Biochemist: The target is a MarR family transcriptional regulator from Halococcus.

Target sequence: MSDVVELGVSLLANLDDDELDLATAIDRLETVTSDPHTTRTILDTAEKRGIIERADGRIRVRSGGFVRFERDVVTREGEFTCRRCGASITTGYFVQFDAGEHGPFGSSCIRKVIGRR

Starting nanobody, numbered sequentially: QVQLVESGGGLVQAGGTLKLSCAASGSISSFNIMAWYRQAPGKQRELVASITSGGTTHYADSVKGRFTISKDNAENTLYLRMNSLKPEDTAVYYCKAVRFLRLGDEVYWGQGTQVTVSS

Structure prediction before any mutation:
């Protein structure tokens, strides 16, 4: 419980977005967990910690964090399934958070998960 | 262990429609992603479409607007409706299901169903 929750909170804390729809945030959290109860716990925990604010179906990101690709993203060669779209990939992109590693993703999907334009 | 069995393939003329089914031997509601792949002779297996547990869909550019992925959790079945079929869609179509785990994912594949589109 705590490891998955902390990973989800870390994702929210490092989004590049200033604000996003709750539905979009939930779609990104689906890369962490498919369990709606765990998703609720992640959102509640992030809000309690002041990482996000929720209002009117939107999330405002209060953390100043974001992912720096050269510092926070590692790549690995192997056989992977992208956690966002399900594509089979040979180069996996993994985001390194304090709470742990999140991935693998394809190169375009990792940008979408972290809110990078 | 979950088994995936595809059906609904066959021979169809260009412009035609087919609906593929992937029956799972257990609940599909816990899979993070289910997907359809295809492999033409001499080609690498490629993603055609995927659907997340929450219903978000993704499509290969070559099939956008022509193919629709869906699932029925009550029937434990994944579907692919294929409209406006082209000879280039000829391939073996595979069902894939993925459950994310912390120390590696569970990945299940079906054995495939042949789709042949004649001109």
């Amino acid at each position: 419980m705590s490891d998955v929750v902390e990973l989800g909170v870390s994702l929210l804390a490092n989004l590049d977005d200033d604000e996003l729809d709750l539905a979009t945030a939930i779609d990104r959290l689906e890369t962490v967990t498919s369990d709606p109860h765990t998703t609720r716990t992640i959102l509640d925990t992030a809000e309690k910690r002041g990482i996000i604010e929720r209002a009117d179906g939107r999330i405002r990101v209060r953390s100043g964090g974001f992912v720096r690709f050269e510092r926070d993203v590692v790549t690995r060669e192997g056989e992977f399934t992208c956690r966002r779209c399900g594509a089979s990939i040979t180069t996996g992109y993994f985001v390194q958070f304090d709470a742990g590693e999140h991935g693998p993703f394809g190169s375009s999907c990792i940008r979408k998960v972290i809110g990078r334009r | 262990q979950v088994q995936l069995v595809e059906s609904g393939g066959g021979l169809v003329q260009a412009g035609g429609t087919l609906k593929l089914s992937c029956a799972a031997s257990g609940s599909i509601s816990s899979f993070n992603i289910m997907a359809w792949y295809r492999q033409a002779p001499g080609k690498q297996r490629e993603l055609v479409a995927s659907i997340t547990s929450g219903g978000t869909t993704h499509y290969a550019d070559s099939v956008k607007g022509r193919f629709t992925i869906s699932k029925d959790n009550a029937e434990n079945t994944l579907y692919l409706r294929m409209n406006s079929l082209k000879p280039e869609d000829t391939a073996v179509y595979y069902c894939k299901a993925v459950r994310f785990l912390r120390l590696g994912d569970e990945v299940y594949w079906g054995q495939g169903t042949q789709v042949t589109v004649s001109s």

Structural biologist: All structures and binding effects here are computed predictions, not experimental measurements.

Biochemist: What does R102Y do?

Structural biologist: Predicted binding is essentially unchanged, so the starting design stays. In CDR3, Arg102 only grazes target Asp3, and tyrosine finds no lasting partner.

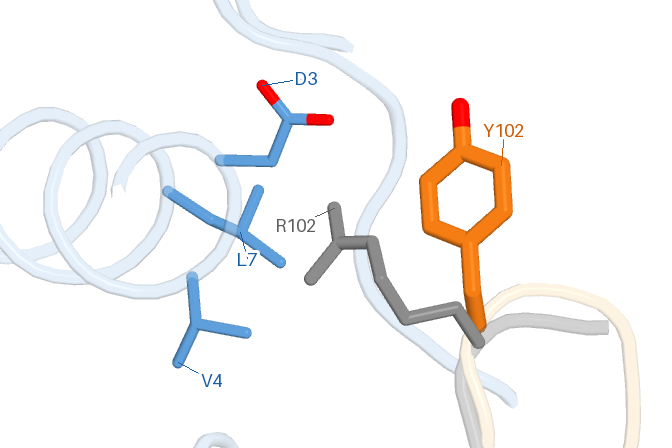
R102Y near target Asp3, Val4 and Leu7, with the old side chain gray, the new one orange and target residues blue. Dashes in these pictures mark polar contacts in a single prediction; a bond that most other predictions lack is treated as absent in the text.

Biochemist: And I33D, in CDR1?

Structural biologist: It is predicted to bind far worse. Ile33 rests against target Arg83 and Gly86, whereas the mutant cannot be placed reliably. Burying a charge in place of a hydrophobic side chain is probably costly, even near an arginine.

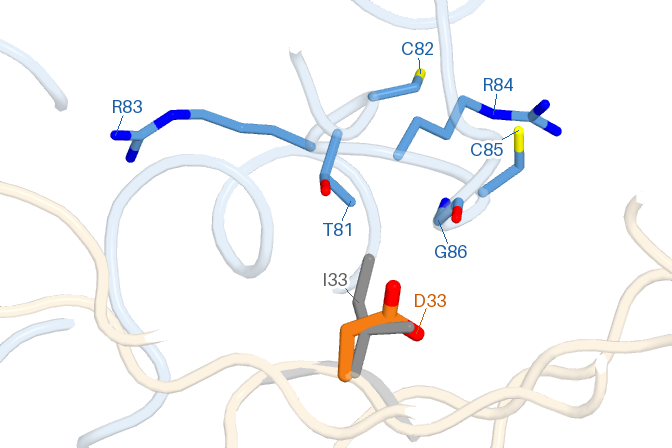
I33D overlaid on the earlier pose, beside target Arg83 and Gly86.

Biochemist: What about S30D, in the same loop?

Structural biologist: That is predicted to bind better and becomes the best design so far. Ser30 has no stable contact, while aspartate brushes target Ser34, and binder Tyr37 loses its packing against target Ala87. These changes don't explain the gain.

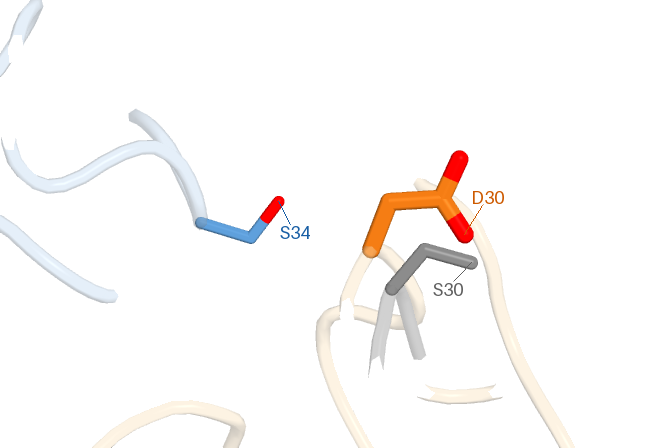
S30D beside target Ser34.

Biochemist: With Asp30 kept, how does S53K+L101Y+R102Y fare?

Structural biologist: Predicted binding is much weaker. In CDR2, Lys53 lies against target Ser34 as serine did, adding a backbone hydrogen bond to target Glu30. But binder position 101 loses its backbone bond to target Arg83, and binder Ile33 and Phe100 come away from target Arg83 and Thr31, respectively. This mutant alone can't assign blame.

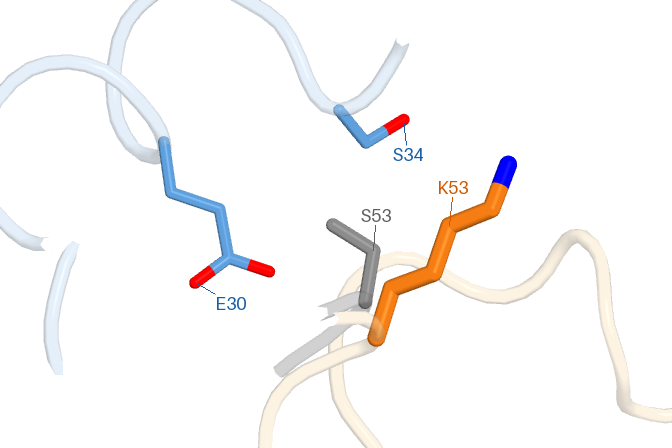
S53K from the triple mutant, with target Glu30 and Ser34.

Biochemist: And just S53K+R102Y?

Structural biologist: It too is predicted to bind far worse. The same contacts with target Arg83 and Thr31 disappear, even with binder Leu101 retained. Since R102Y alone is neutral in the starting design, I suspect the long lysine shifts the binder.

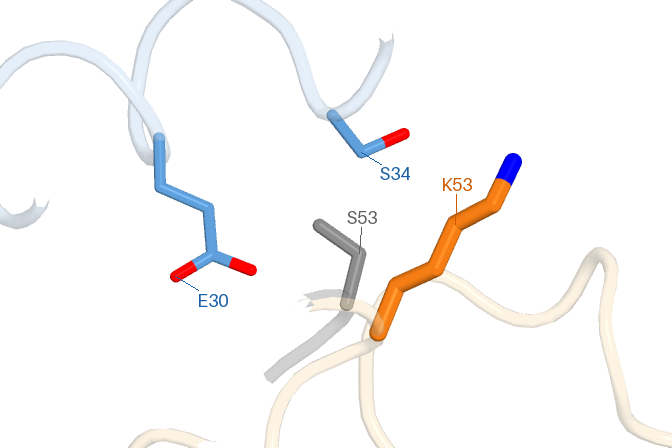
S53K from the double mutant, with target Glu30 and Ser34.

Biochemist: What about L101Y+R102Y?

Structural biologist: It is inferior by the score, though less so than with Lys53, which supports that suspicion. Binder Tyr101 keeps the backbone bond to target Arg83, but Tyr102 has no steady partner, and binder Phe100 leaves target Thr31.

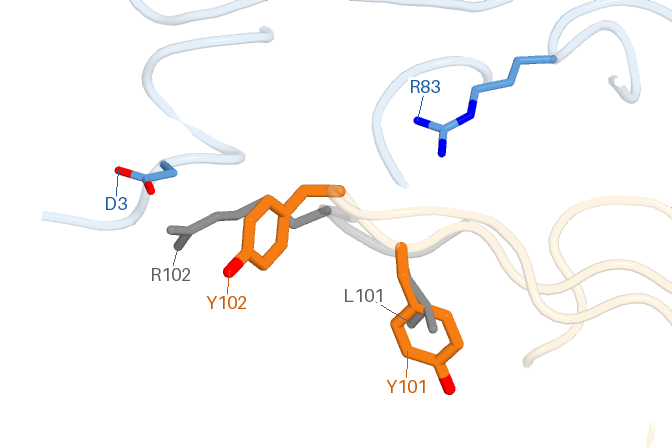
L101Y+R102Y with target Asp3 and Arg83.

Biochemist: And L101Y+R102Y+D105S?

Structural biologist: Predicted binding is stronger, making this the best design so far. Only D105S separates it from the previous mutant, so that edit helps in this setting, despite removing a salt bridge to target Arg83. Binder Tyr102 now hydrogen-bonds to the backbone of target Glu101, binder Phe100 settles against target Thr81 and Cys82, and binder Leu103 meets target Phe94. The small, neutral serine may let CDR3 seat differently.

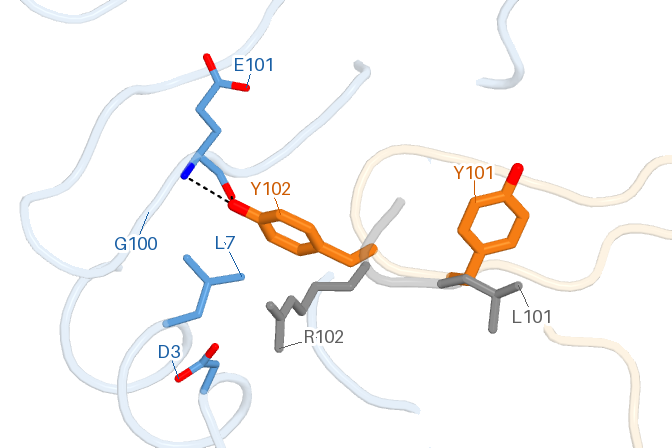
R102Y and L101Y with target Asp3, Leu7, Gly100 and Glu101.

Biochemist: Building on that, what does I33F+H58F+Y101W do?

Structural biologist: It is predicted to be very harmful, leaving no dependable binding pose. Beforehand, Ile33 fits against target Cys85 and Gly86, His58 against target Arg84 and Cys85, and Tyr101 bonds to target Arg83. Larger rings may crowd this loop, but I can't separate their effects.

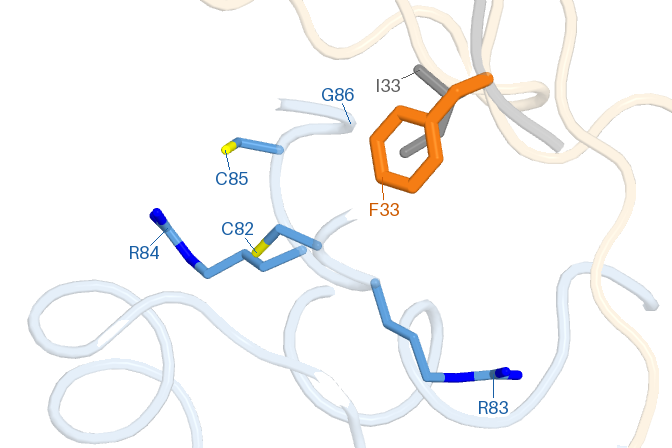
I33F beside the target stretch from Cys82 to Gly86.

Biochemist: How about S53G+Y101L?

Structural biologist: That is predicted to bind much worse. Gly53 gives up only a glancing contact with target Ser34, while Leu101 loses the backbone bond to target Arg83. CDR3 also lets go of target Cys82, Glu101 and Phe94. Leucine makes that bond in the starting design, so tyrosine may matter specifically for the new loop arrangement.

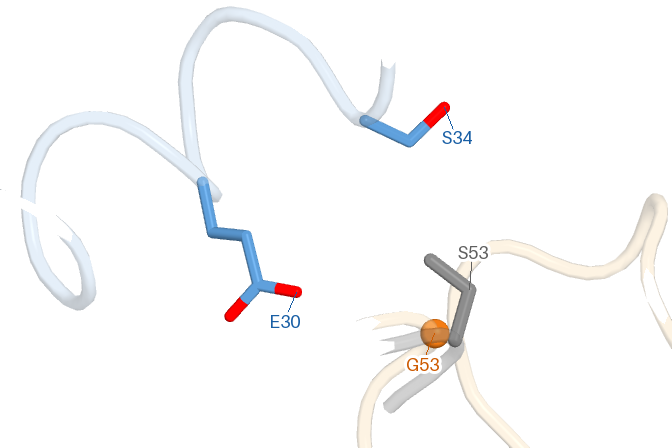
S53G near target Glu30 and Ser34.

Biochemist: What happens with N32Q+H58V?

Structural biologist: Predicted binding is weaker. Binder position 32 skims target Ser34 either way. In CDR2, Val58 keeps histidine's contact with target Cys85 but not Arg84, perhaps because it is shorter. Hydrogen bonds from binder Tyr37 to target Ser88 and binder Lys96 to target Thr81 also go.

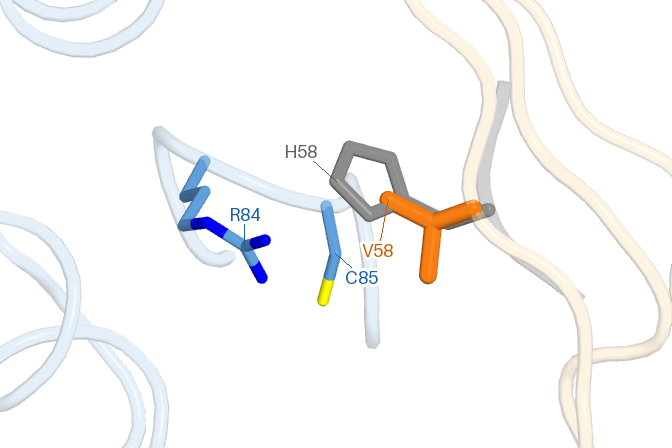
H58V with target Arg84 and Cys85.

Biochemist: And S53G+Y102L+L103R?

Structural biologist: The combination is predicted to be harmless but no improvement, so it isn't kept. Arg103 loses leucine's packing against target Phe94 and Glu101. Leu102 trades the bond to target Glu101 for packing against target Asp3 and Val4 and a backbone bond to Arg83, which may compensate. Gly53 is tolerated here, pointing tentatively to Y101L in the earlier pair.

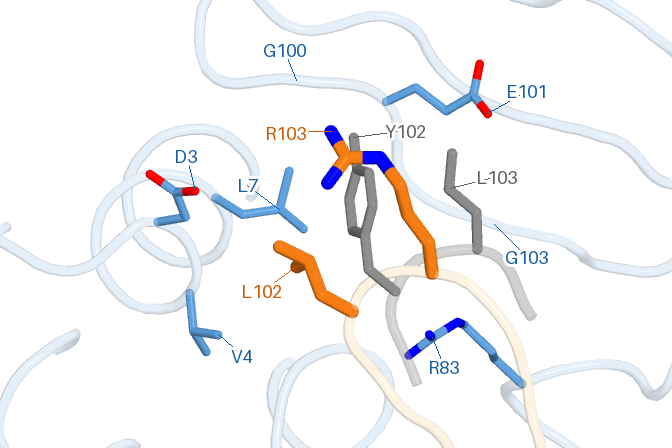
Y102L and L103R with target Asp3, Val4, Arg83 and Glu101.

Biochemist: What does T56P+L103I give?

Structural biologist: A mutant far inferior by the score. Proline lacks the hydroxyl of CDR2's Thr56, and the hydrogen bond to target Asp27 disappears. Ile103 loses hold of target Phe94 and Glu101, while binder Tyr102 swaps its bond to Glu101 for contact with target Asp3. Either edit could be responsible.

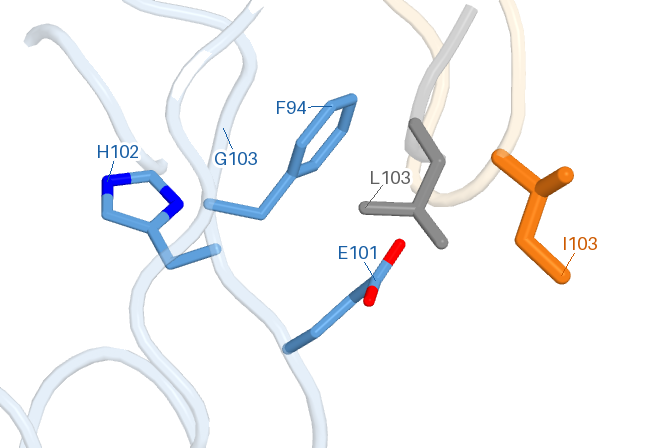
L103I near target Phe94 and Glu101.

Biochemist: How does H58R do alone?

Structural biologist: It is predicted to bind worse. Arginine gains a salt bridge to target Asp27 and a bond to the backbone of target Arg84, but brings its positive charge close to Arg84's. Binder Tyr37, Leu47 and Lys96 each lose a contact too. Repulsion and those losses plausibly outweigh the gains.

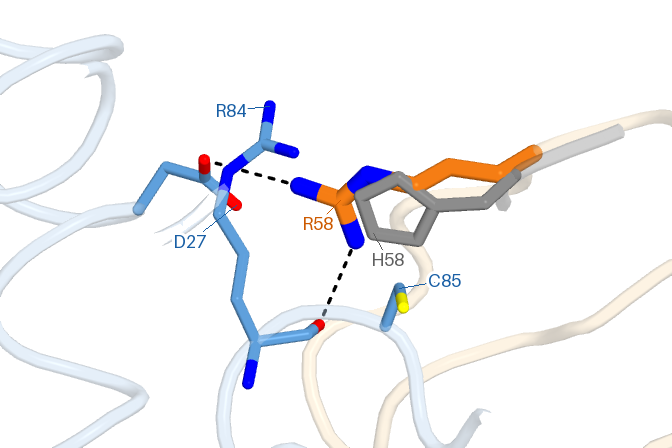
H58R with target Asp27, Arg84 and Cys85.

Biochemist: And S50Y, also in CDR2?

Structural biologist: That edit is predicted to be harmful. Serine hydrogen-bonds to the backbone of target Cys85; tyrosine instead leans on it and bonds to target Arg84. The binder's framework Tyr37 loses its bonds to target Gly86 and Ser88, suggesting that the added bulk pushes this stretch away.

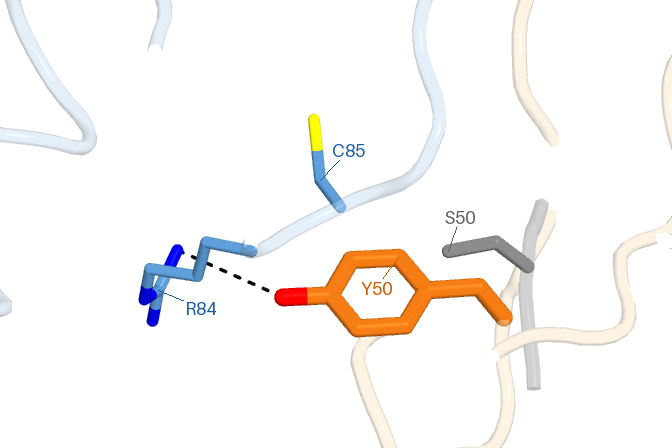
S50Y with target Arg84 and Cys85.

Biochemist: What about K96T+Y101M+L103F?

Structural biologist: Predicted binding is far weaker, with losses at all three CDR3 sites. Threonine makes none of Lys96's hydrogen bonds to target Thr81, Ser88 and Gly86, presumably lacking the reach. Met101 only brushes target Arg83, and Phe103 doesn't reproduce leucine's fit against target Phe94 and Glu101. Their separate costs are unknown.

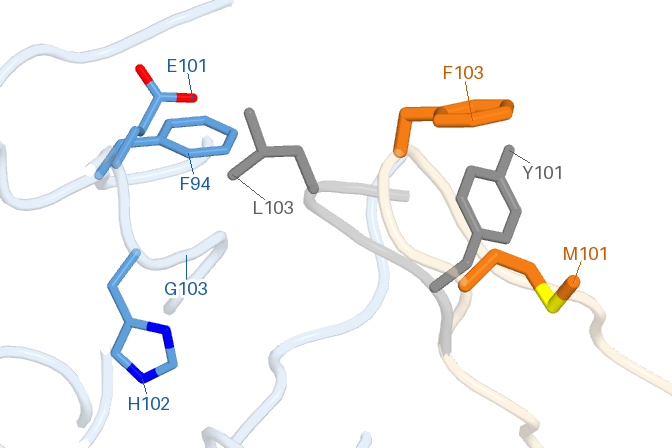
L103F and Y101M with target Phe94 and Glu101.

Biochemist: How does S53D+H58F+S105F fare?

Structural biologist: It is predicted to bind far worse, and its placement is too uncertain to read contacts from. Beforehand, Ser53 lightly touches target Glu30 and Ser34, His58 rests on target Arg84 and Cys85, and Ser105 grazes target Thr81. Repulsion from Glu30 or crowding by the rings could contribute.

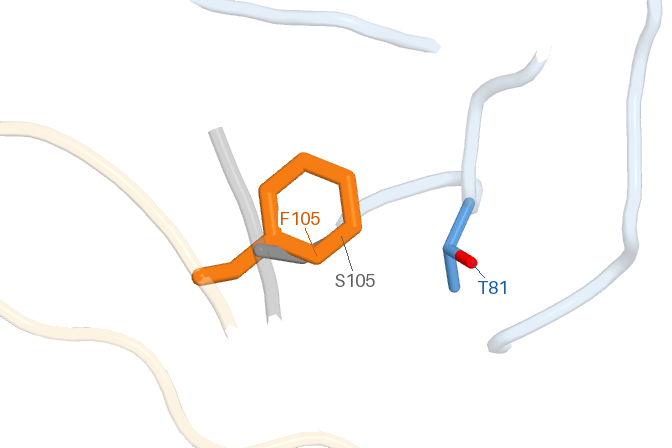
S105F overlaid on the earlier pose, near target Thr81.

Biochemist: And D30S+V107N?

Structural biologist: The pair is predicted to be helpful and is kept. In CDR3, Val107 hardly reaches target Thr81, whereas asparagine, with its polar amide, hydrogen-bonds to it. Binder position 30 returns to serine, with no persistent contact either way. The new bond is the likelier explanation, though no mutant isolates it.

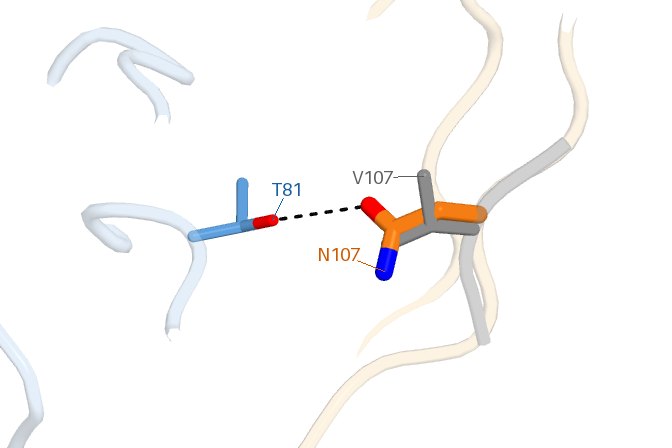
V107N beside target Thr81.

Biochemist: Which design is best overall?

Structural biologist: That one, which is predicted to bind far better than the start, with a confidently modelled interface. Its net edits are L101Y+R102Y+D105S+V107N, all in CDR3.

Final sequence: QVQLVESGGGLVQAGGTLKLSCAASGSISSFNIMAWYRQAPGKQRELVASITSGGTTHYADSVKGRFTISKDNAENTLYLRMNSLKPEDTAVYYCKAVRFYYLGSENYWGQGTQVTVSS

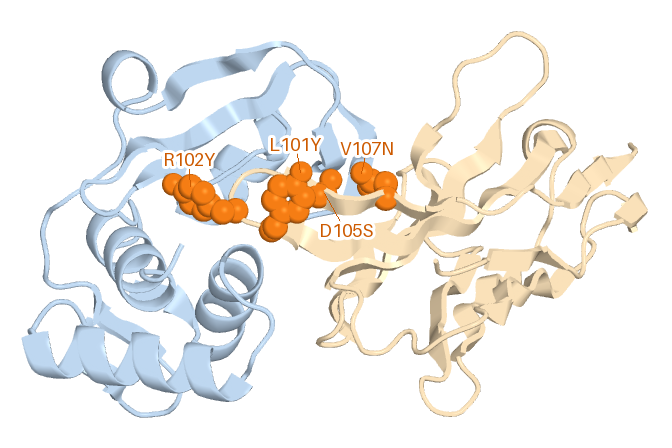
The final complex, with the target pale blue, the binder pale orange and side chains that differ from the start as orange spheres.

Biochemist: So what does this target want from a binder?

Structural biologist: The predictions favor a close fit along target Thr81 to Ser88. The binder supplies hydrophobic packing from Ile33, Leu47, Val98 and Phe100, a histidine ring at 58, and hydrogen bonds from Tyr37, small Ser50, long Lys96, Asn107 and the Tyr101 backbone. Alongside, binder Thr52 and the Gly54 backbone bond to target Glu30, and binder Thr56 to target Asp27.

In CDR3, they favor a small, neutral serine at 105 together with tyrosines at 101 and 102, so that Tyr102 reaches target Glu101 and binder Leu103 meets target Phe94. Leucine at 102 with arginine at 103 is a comparable alternative in a Gly53 mutant.

They argue against aspartate at binder position 33, bulk at 50, lysine at 53 and arginine at 58. Combinations that replace His58, Thr56 or Lys96 also fare poorly. Judge each new contact by what it displaces, since even an added salt bridge can accompany weaker predicted binding.